Mutating a nanobody against a phage head-tail adaptor

The target, a putative SPP1-family phage head-tail adaptor from Hyphomicrobiales: MSATALSALALRFYARPATRERIDGSWQGGRWTEGIPVREPIRAVLQSTQEKDLSQLPEGERAEIYRVIWSEAELRTSDDGSARAADIVITEQGDRYRIIQSVPRREGGFTRAIGEKVDDRGRRIGGR

The starting binder, a 124-residue nanobody: QVQLVESGGGLVQAGGSLRLSCAASERISSNWIMGWFRQAPGKEREFVAAIDLRDGSTDYADSVKGRFTISRDNNKNTISLQMNSLKPEDTAVYYCAAVKVDRSLILEELYDHWGQGTQVTVSS

Backbone model:
């Protein structure tokens, strides 16, 4: 009867170890200075995008470079106003996904994000 | 529609043991994950333990590892939680939960089924 929106059991069993790489910065002398990357262990489920996600992706091919990412961890997109870089999720296999969308589902719950696959220098993979 | 009924709760002294059971109203096949959550007054519901009925694999919250054991009973429609070395901080309402999973894992469409809860009280 009482619905906790999404299945905590399913997320618990399908989540795999991953790393959240986050870069914060600061203003120094009127100039934005990026900090060093901070890496924290997280647990995440990565899935193929669904049809509802595809409307915001390049036309044509299935979005093989994109993943839906579920995690209890906060996953931040970039923010031009604060010059904040997006988080990167690094999988057990070493694949890197830059967060391009992130929707917290509820307080204390799971974040649903979309990540795009990037190389170790942050460049999008699969399109070029 | 599956219904879950917990039993086995009660009052126990610190250091003691209890065994909770959760019975499902219909046969639970191997395509289910079942488990336990608990909620203490004023706190959010938290995960305790789970078992994947496909392969028997288990998972536990760090706070209960080594003290609690989740298992499926031979009749297949019941799981149990053996709770040993109980502490006052284990006091909570314990809820059984279950979710049916299939090869098409679409998380937005999966929702846990919940029991009514059973009170466990551990006195000092």
């Amino acid at each position: 009867m009482s619905a906790t929106a999404l299945s905590a059991l399913a997320l618990r069993f399908y989540a795999r170890p991953a790393t959240r790489e986050r870069i914060d910065g600061s203003w120094q002398g009127g100039r934005w200075t990026e900090g060093i990357p901070v890496r924290e262990p997280i647990r995440a489920v990565l899935q193929s995008t669904q049809e509802k996600d595809l409307s915001q992706l390049p036309e044509g091919e299935r979005a093989e470079i994109y993943r839906v990412i579920w995690s209890e961890a906060e996953l931040r997109t970039s923010d031009d106003g604060s010059a904040r870089a997006a988080d990167i999720v690094i999988t057990e296999q070493g694949d890197r996904y830059r967060i391009i969308q992130s929707v917290p589902r509820r307080e204390g719950g799971f974040t649903r994000a979309i990540g795009e696959k990037v190389d170790d220098r942050g460049r999008r993979i699969g399109g070029r | 529609q599956v219904q879950l009924v917990e039993s086995g709760g009660g009052l126990v002294q610190a250091g003691g043991s209890l065994r909770l059971s959760c019975a499902a109203s219909e046969r639970i096949s191997s395509n289910w994950i079942m488990g336990w959550f608990r909620q203490a007054p004023g706190k959010e519901r938290e995960f305790v333990a789970a078992i994947d009925l496909r392969d028997g694999s288990t998972d536990y919250a760090d706070s209960v590892k080594g003290r609690f054991t989740i298992s499926r009973d031979n009749n297949k429609n019941t799981i149990s939680l053996q709770m040993n070395s109980l502490k006052p901080e284990d006091t909570a309402v314990y809820y059984c939960a279950a979710v049916k999973v299939d090869r098409s894992l679409i998380l937005e469409e999966l929702y846990d089924h919940w029991g009514q809860g059973t009170q466990v009280t551990v006195s000092s």

At the site, a helical stretch of the target presents L9, R12, F13 and Y14, largely to the binder's CDR1 and CDR2 loops and framework. The binder's CDR3 loop reaches from this stretch to target strand residues V45, Q47, W70 and R112, and loop residue Q50. Numbering is sequential along each chain and follows no antibody scheme.

All structures and binding outcomes here are computed predictions, not measurements. Each trial mutates the working design, meaning the best binder so far.

Trial 1. Suppose L105->S, E108->D and D112->A enter the binder's CDR3. What happens to binding?

Result: It is predicted to weaken, so the starting design stays. Originally, binder L105 rests against target Y14, binder E108 forms a salt bridge with target R112, and binder D112 hydrogen-bonds to target S7. Smaller side chains may give up these interactions, but the variant cannot be placed reliably, and no single mutation can be blamed.

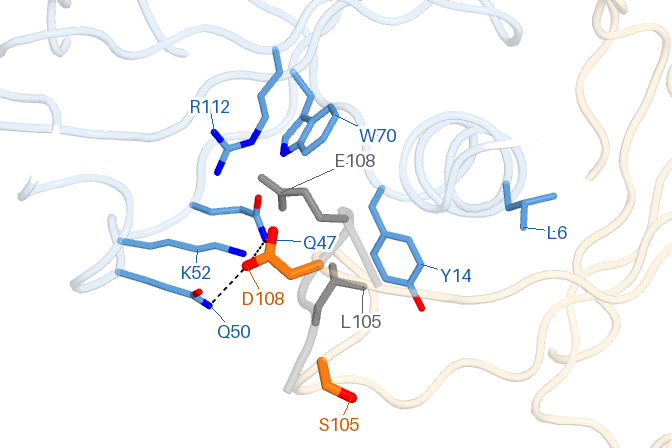
E108->D and L105->S near target Y14, Q50, W70 and R112, with old side chains gray, new ones orange and target residues blue. Only one of the repeated predictions is pictured each time, with dashes for its possible hydrogen bonds; the text goes by what most predictions agree on, which may be fewer bonds.

Trial 2. Is the Y111->L variant going to bind the target worse?

Result: No, it is predicted to bind about equally, and it is not kept. In CDR3, tyrosine lies against target A5 and L6, while leucine reaches only A5. The aromatic ring seems to add little here.

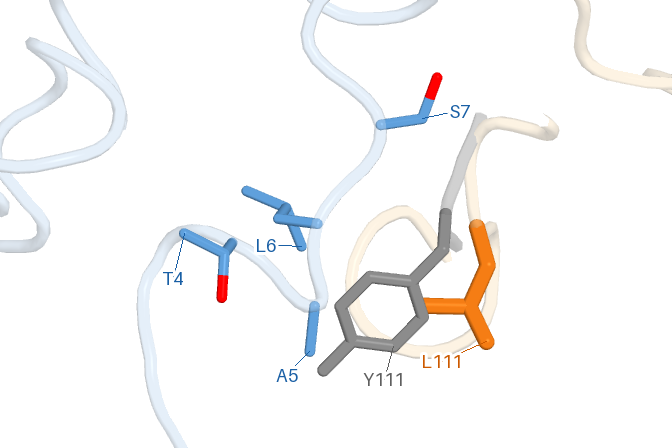
Y111->L beside target A5, L6 and S7.

Trial 3. Could L107->F with D112->A cost the binder some of its grip?

Result: No, the predicted grip stays about as before, and neither mutation is kept. At binder position 107, phenylalanine retains leucine's contacts with target L11, V45 and W70, trading Q47 for L6. Alanine at 112 loses the hydrogen bonds to target S7 and the A8 backbone. The mutations may each be neutral or may cancel.

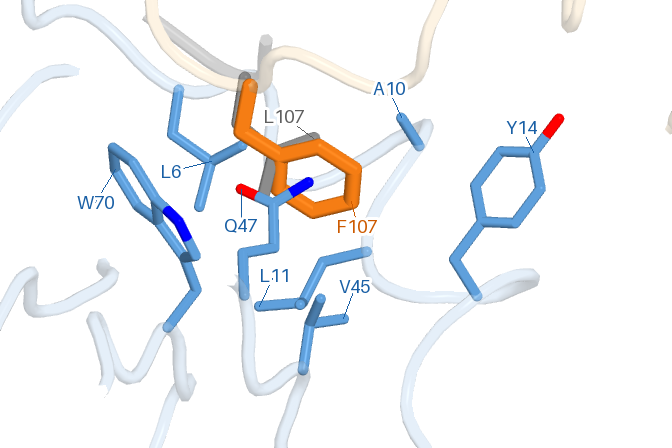
L107->F among target L6, L11, V45 and W70.

Trial 4. Is the variant with I33->Y, D59->Y and V99->H an improvement over the working design?

Result: No, it is a large predicted step backward and is dropped. Binder I33 in CDR1 and V99 in CDR3 originally touch target L9, while binder D59 in CDR2 pairs with target R12. The variant has no dependable modelled position. Crowding of the helix and loss of the salt bridge are both plausible causes.

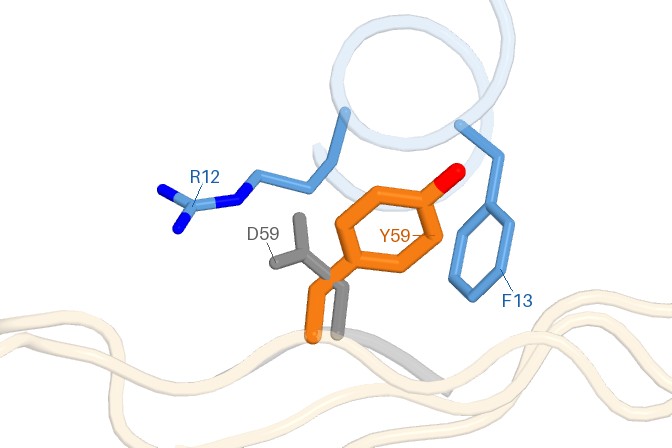
D59->Y near target R12 and F13, with the variant laid onto the earlier design's pose.

Trial 5. Is the combination G35->A, I106->Y and Y111->R affinity-enhancing, affinity-reducing or neutral?

Result: Affinity-enhancing, by prediction, and all three mutations are carried forward. In CDR3, tyrosine at 106 lies against target Q47 and Q50, which isoleucine only grazes. Arginine at 111 makes no lasting contact, and CDR1 position 35 still just brushes target L9.

The whole binder also shifts. Its I33 gains target A10 and its F37 trades target A8 for A5 and L6, while its F47 and V99 leave target R12 and L9. The broad ring at 106 may help, but its share is not isolated.

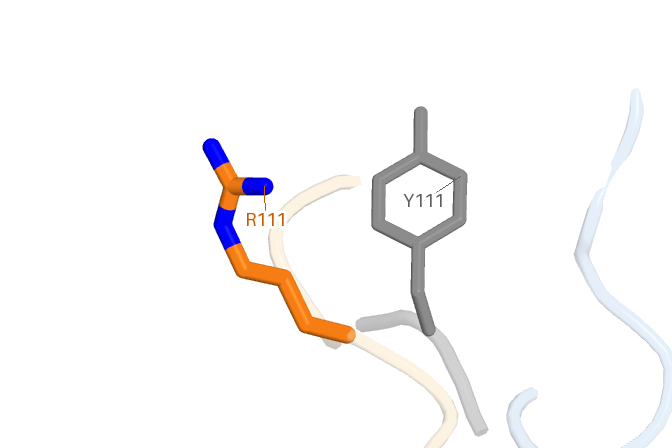
Y111->R, with the old binder laid onto the new pose and no target residue close enough to draw.

Trial 6. Would Y106->L likely compromise the binder's hold?

Result: Yes, the hold is expected to loosen, so tyrosine stays. Leucine touches target Q50 but loses Q47, and binder I33, F37 and A50 lose contacts along the target helix. A smaller, purely nonpolar side chain seems a poorer partner for these glutamines.

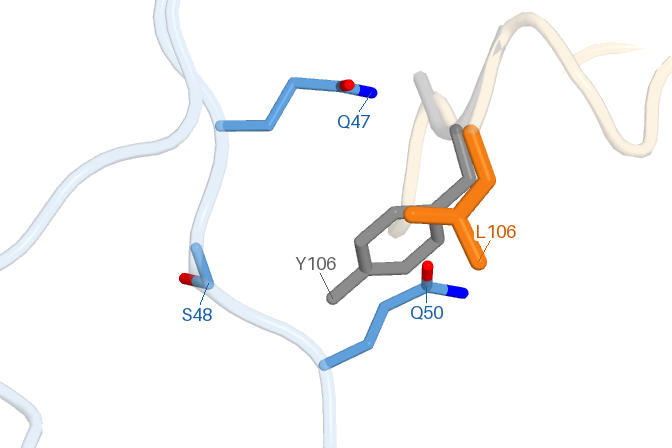
Y106->L beside target Q47, S48 and Q50.

Trial 7. Suppose S57->Y and L110->V are introduced. What happens to binding?

Result: It is predicted to weaken, and both are dropped. In CDR2, the small S57 fits against target F13, whereas tyrosine finds no stable partner. CDR3 position 110 only skims the target with either residue. The binder shifts, gaining contacts at target L9 and R12 but losing others at A5, A10 and Y14, apparently a poor exchange.

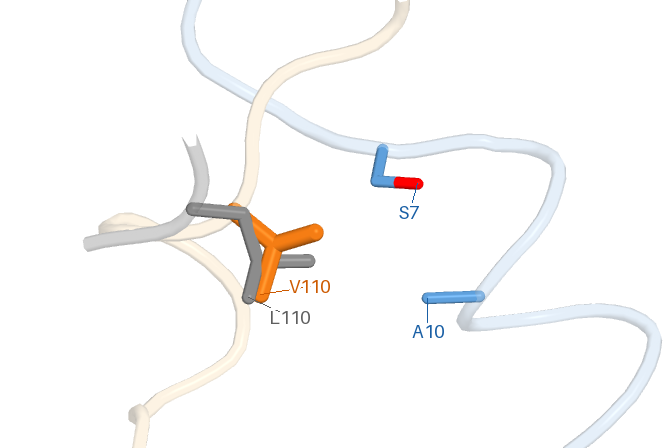
L110->V near target S7 and A10.

Trial 8. Is the variant with D52->E, R54->H and A98->I going to bind worse?

Result: Yes, far worse in the prediction, and it is discarded. In the working design's CDR2, D52 lies against target F13, while R54 hydrogen-bonds to that residue's backbone and leans on target Y14. Binder A98 in CDR3 grazes target L6. No reliable complex emerges for the variant, so a disturbed fit around the target's aromatic pair is only a possible explanation.

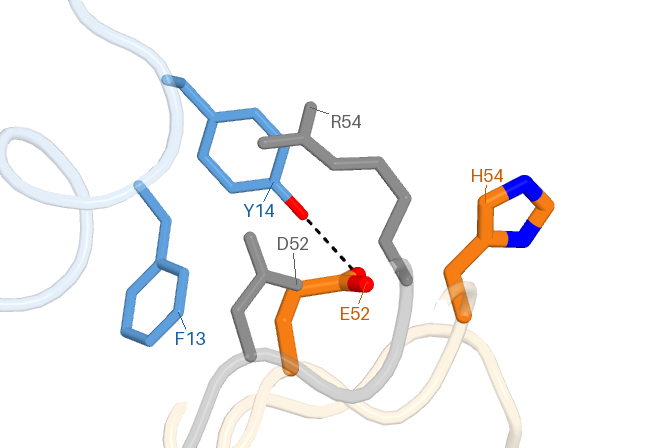
D52->E and R54->H beside target F13 and Y14.

Trial 9. Could D59->V, A97->N and E108->D cost the binder some grip?

Result: Yes, the predicted grip loosens greatly, and none is kept. Valine cannot replace the salt bridge from binder D59 to target R12. Asparagine puts a polar group where binder A97 meets target L6, and aspartate shortens the acid that reaches target K52 and R112. Any of these could matter, as the variant's placement is uncertain.

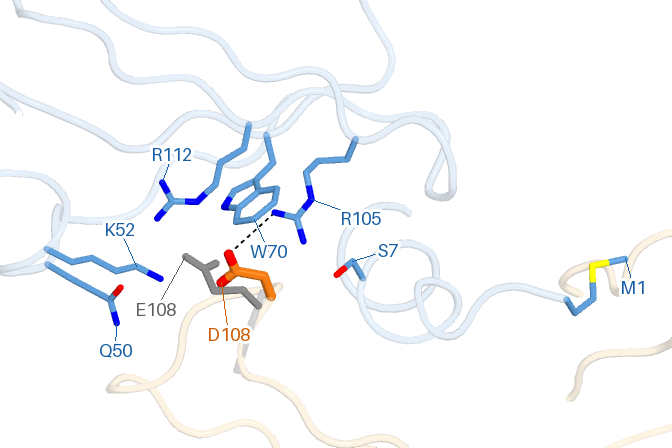
E108->D near target M1, K52, W70 and R112.

Trial 10. Is L107->F alone an improvement over the working design?

Result: Yes, a predicted improvement, and it is carried forward. Leucine contacts target L11 and W70, whereas phenylalanine spreads across A10, L11, Y14, V45 and Q47. Its backbone keeps a hydrogen bond to target S7 and adds one to Q47. Nearby, binder S104 and Y106 gain hydrogen bonds to target Q50, while binder L105 and E109 lose contacts.

The larger ring probably fills the hydrophobic space between helix and strands better. In trial 3, D112->A or the earlier pose may have hidden that benefit.

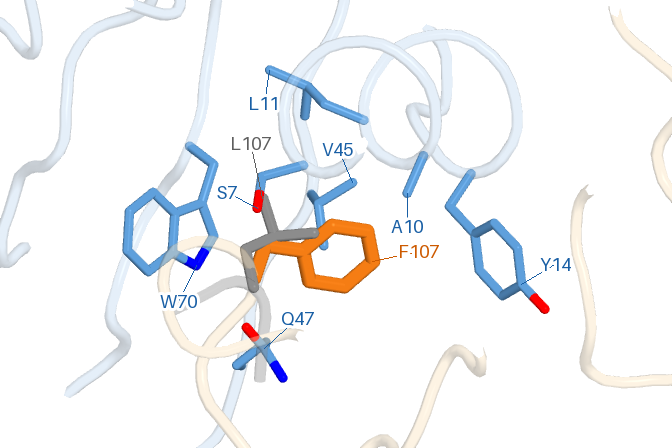
L107->F among target A10, L11, Y14, V45, Q47 and W70.

Trial 11. Is Y106->D affinity-enhancing, affinity-reducing or neutral?

Result: Neutral, by prediction, so tyrosine stays. The ring now touches target Q50, K52, D53, V68, W70 and R112, with hydrogen bonds to D53 and the Q50 backbone. Aspartate replaces all this with a salt bridge to target K52, and nearby backbone hydrogen bonds rearrange. A well-placed charge appears able to stand in for broad packing.

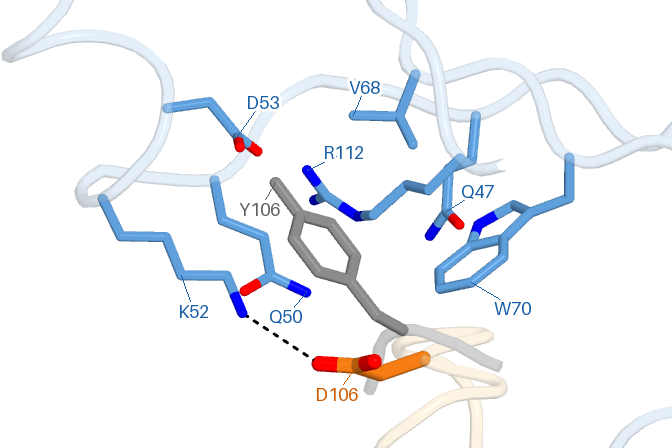
Y106->D near target Q50, K52, D53 and R112.

Trial 12. Would R54->F, Y106->Q and E108->W likely compromise the hold?

Result: Yes, severely in the prediction, and all are dropped. Phenylalanine cannot make the side-chain hydrogen bonds of binder R54 to target F13 and Y14. Glutamine removes the ring at 106, and tryptophan removes the charge facing target R112. These losses may add up, though there is no trustworthy model of the new contacts.

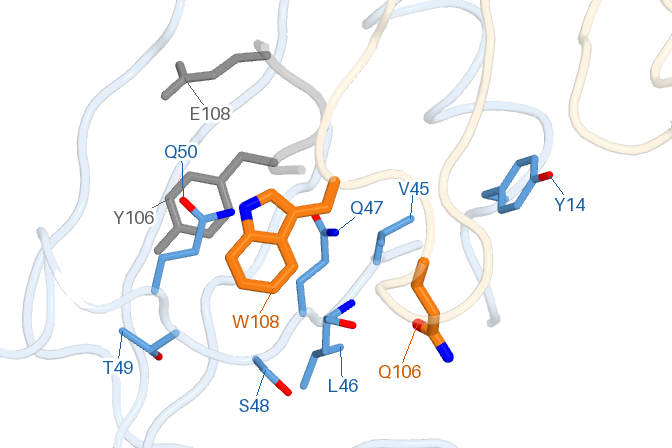
Y106->Q and E108->W near target Y14, V45, Q47 and Q50, with the variant laid onto the earlier design's pose.

Trial 13. Suppose R54->S, Y106->N and E109->D are introduced. What happens to binding?

Result: It is expected to weaken, so the working design stands. Serine at 54 loses touch with target F13 and Y14, asparagine at 106 only brushes the patch around target Q50, and aspartate at 109 loses the salt bridge to target K52. Each replacement is shorter, which suggests a lack of reach.

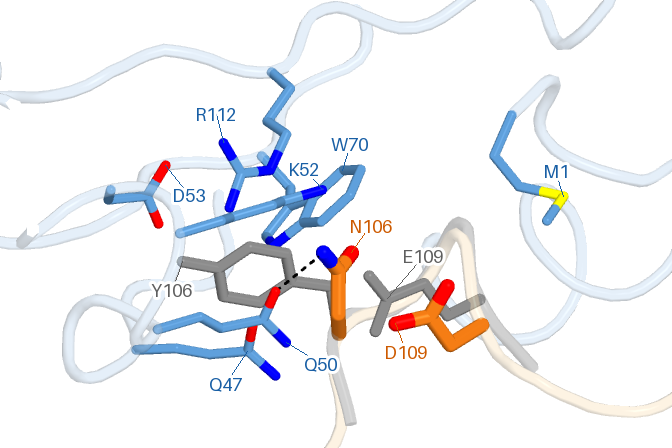
Y106->N and E109->D near target Q47, Q50, K52 and W70.

Trial 14. Is the variant with R54->K, D59->E and A97->R going to bind worse?

Result: Yes, it is predicted to bind far worse and is discarded. The CDR2 mutations preserve charge but alter the geometry facing target R12, F13 and Y14. In CDR3, a long, charged arginine replaces the alanine touching target L6. Crowding there is plausible, but with combined mutations and no credible placement, the cause stays open.

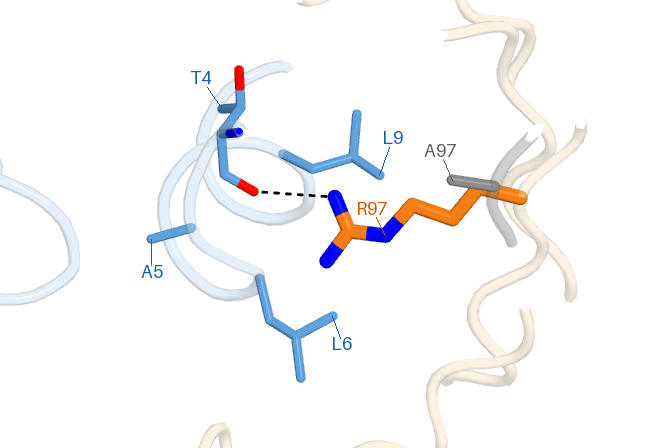
A97->R near target A5, L6 and L9.

Trial 15. Could D52->L cost the binder some grip?

Result: Yes, the modelled grip loosens, so aspartate stays. Leucine keeps the contact with target F13 and adds Y14, and binder E108 gains a salt bridge. However, binder R54 loses its hydrogen bond to the target F13 backbone, binder D59 leaves F13, and binder S104 loses its bond to target Q50. Aspartate may help organize its CDR2 neighbours in a way that extra hydrophobic contact cannot replace.

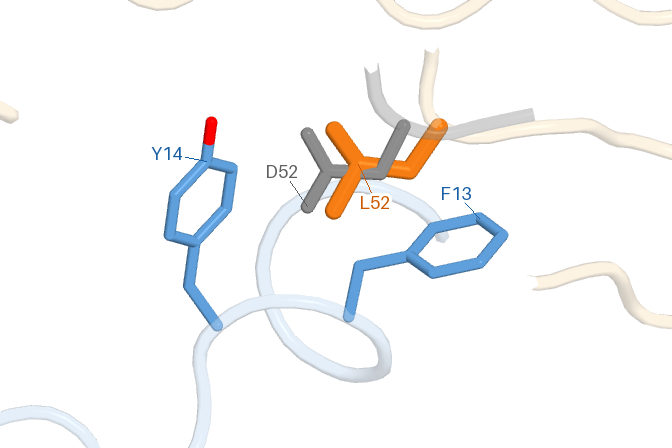
D52->L beside target F13 and Y14.

Trial 16. Is L105->V with Y106->D an improvement over the working design?

Result: Yes, a predicted improvement, and both are carried forward. Valine keeps leucine's backbone hydrogen bond to target Q47. Aspartate gives up much of tyrosine's packing but touches target Q50 and forms salt bridges with K52 and R112, despite the like charge of target D53 nearby. Binder E108 also gains a bridge to target K52.

Since Y106->D alone is neutral in trial 11, valine makes the difference in this pairing, perhaps by helping the loop present its acids. Valine alone is untested.

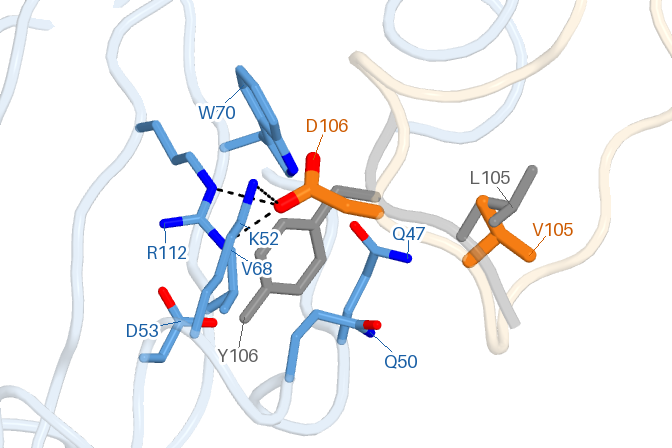
Y106->D and L105->V near target Q47, Q50, K52, D53 and R112.

Trial 17. Is D106->W affinity-enhancing, affinity-reducing or neutral?

Result: Affinity-reducing, by prediction, so aspartate stays. Tryptophan covers target Q50, K52, D53 and R112 and hydrogen-bonds to D53, but the salt bridges from position 106 vanish. Binder E108 also loses its bridges to target K52 and R105, and binder F107 its backbone bond to target Q47. Here bulk seems not to repay the lost polar network.

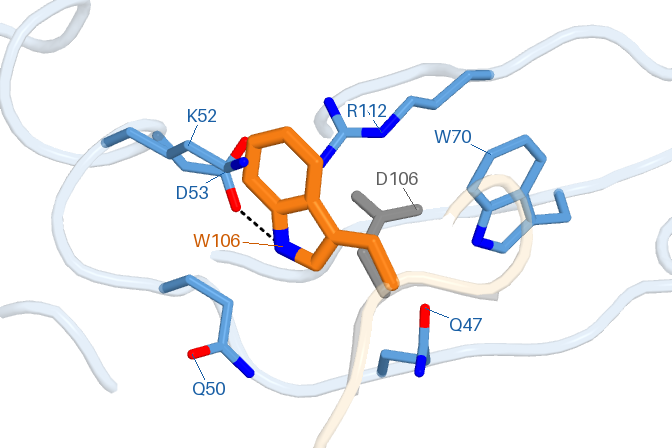
D106->W near target Q50, K52, D53 and R112.

Trial 18. Would D59->S with D106->R likely compromise the hold?

Result: Yes, the hold is predicted to suffer, and neither is kept. Serine touches target F13 but gives up the salt bridge to R12. Arginine pairs with target D53 yet sits near the positive K52 and R112, and binder E108 again loses its bridges to target K52 and R105. Either mutation could worsen the charge match.

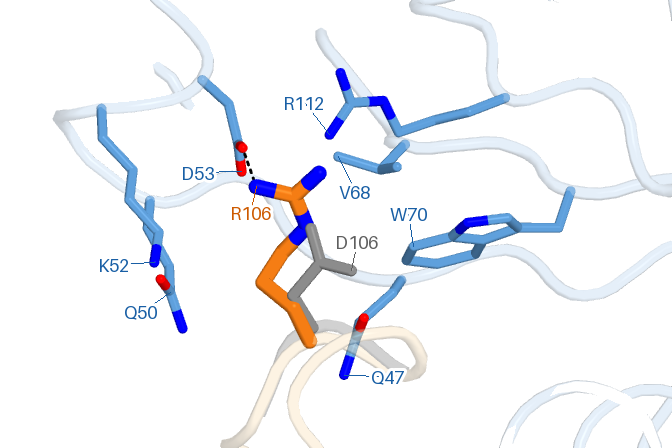
D106->R near target Q50, K52, D53 and R112.

The best design overall comes from trial 16: QVQLVESGGGLVQAGGSLRLSCAASERISSNWIMAWFRQAPGKEREFVAAIDLRDGSTDYADSVKGRFTISRDNNKNTISLQMNSLKPEDTAVYYCAAVKVDRSVDFEELRDHWGQGTQVTVSS

It carries G35->A, L105->V, I106->D, L107->F and Y111->R. It is predicted to bind far better than the starting design, with moderate confidence in the modelled interface.

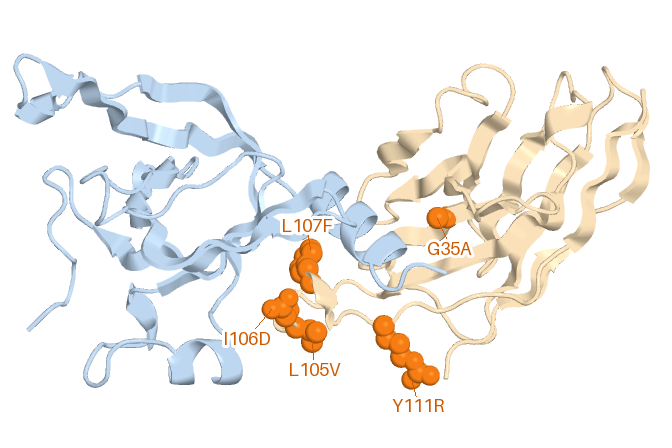
The final complex, with the target pale blue, the binder pale orange and side chains that differ from the start as orange spheres.

Against this target, the predictions favor phenylalanine at binder position 107, among target A10, L11, Y14, V45 and W70. Around it, the CDR3 backbone hydrogen-bonds to target S7, Q47 and Q50. They also favor acids at binder 106, 108 and 109, facing the positive patch of target K52, R105 and R112. Tyrosine and aspartate do about equally at 106 beside binder L105, and aspartate beside valine does best of the pairs tried.

Along the target helix, the favored design keeps hydrophobic I33, F37 and F47, with a small A97 against target L6. Its CDR2 keeps D52 and S57 beside target F13, R54 bonded to target F13 and Y14, and D59 paired with target R12. Apart from D52, support for these comes only from modelled contacts and combined mutations. Binder position 111 seems tolerant.

The predictions argue against leucine at binder 52 and against leucine or tryptophan at 106. Less directly, they disfavor a positive charge at 106, larger polar residues at 97, shorter acids at 108 and 109, and replacing R54 or D59. Added packing seems a poor bargain when it disrupts the surrounding hydrogen bonds and salt bridges.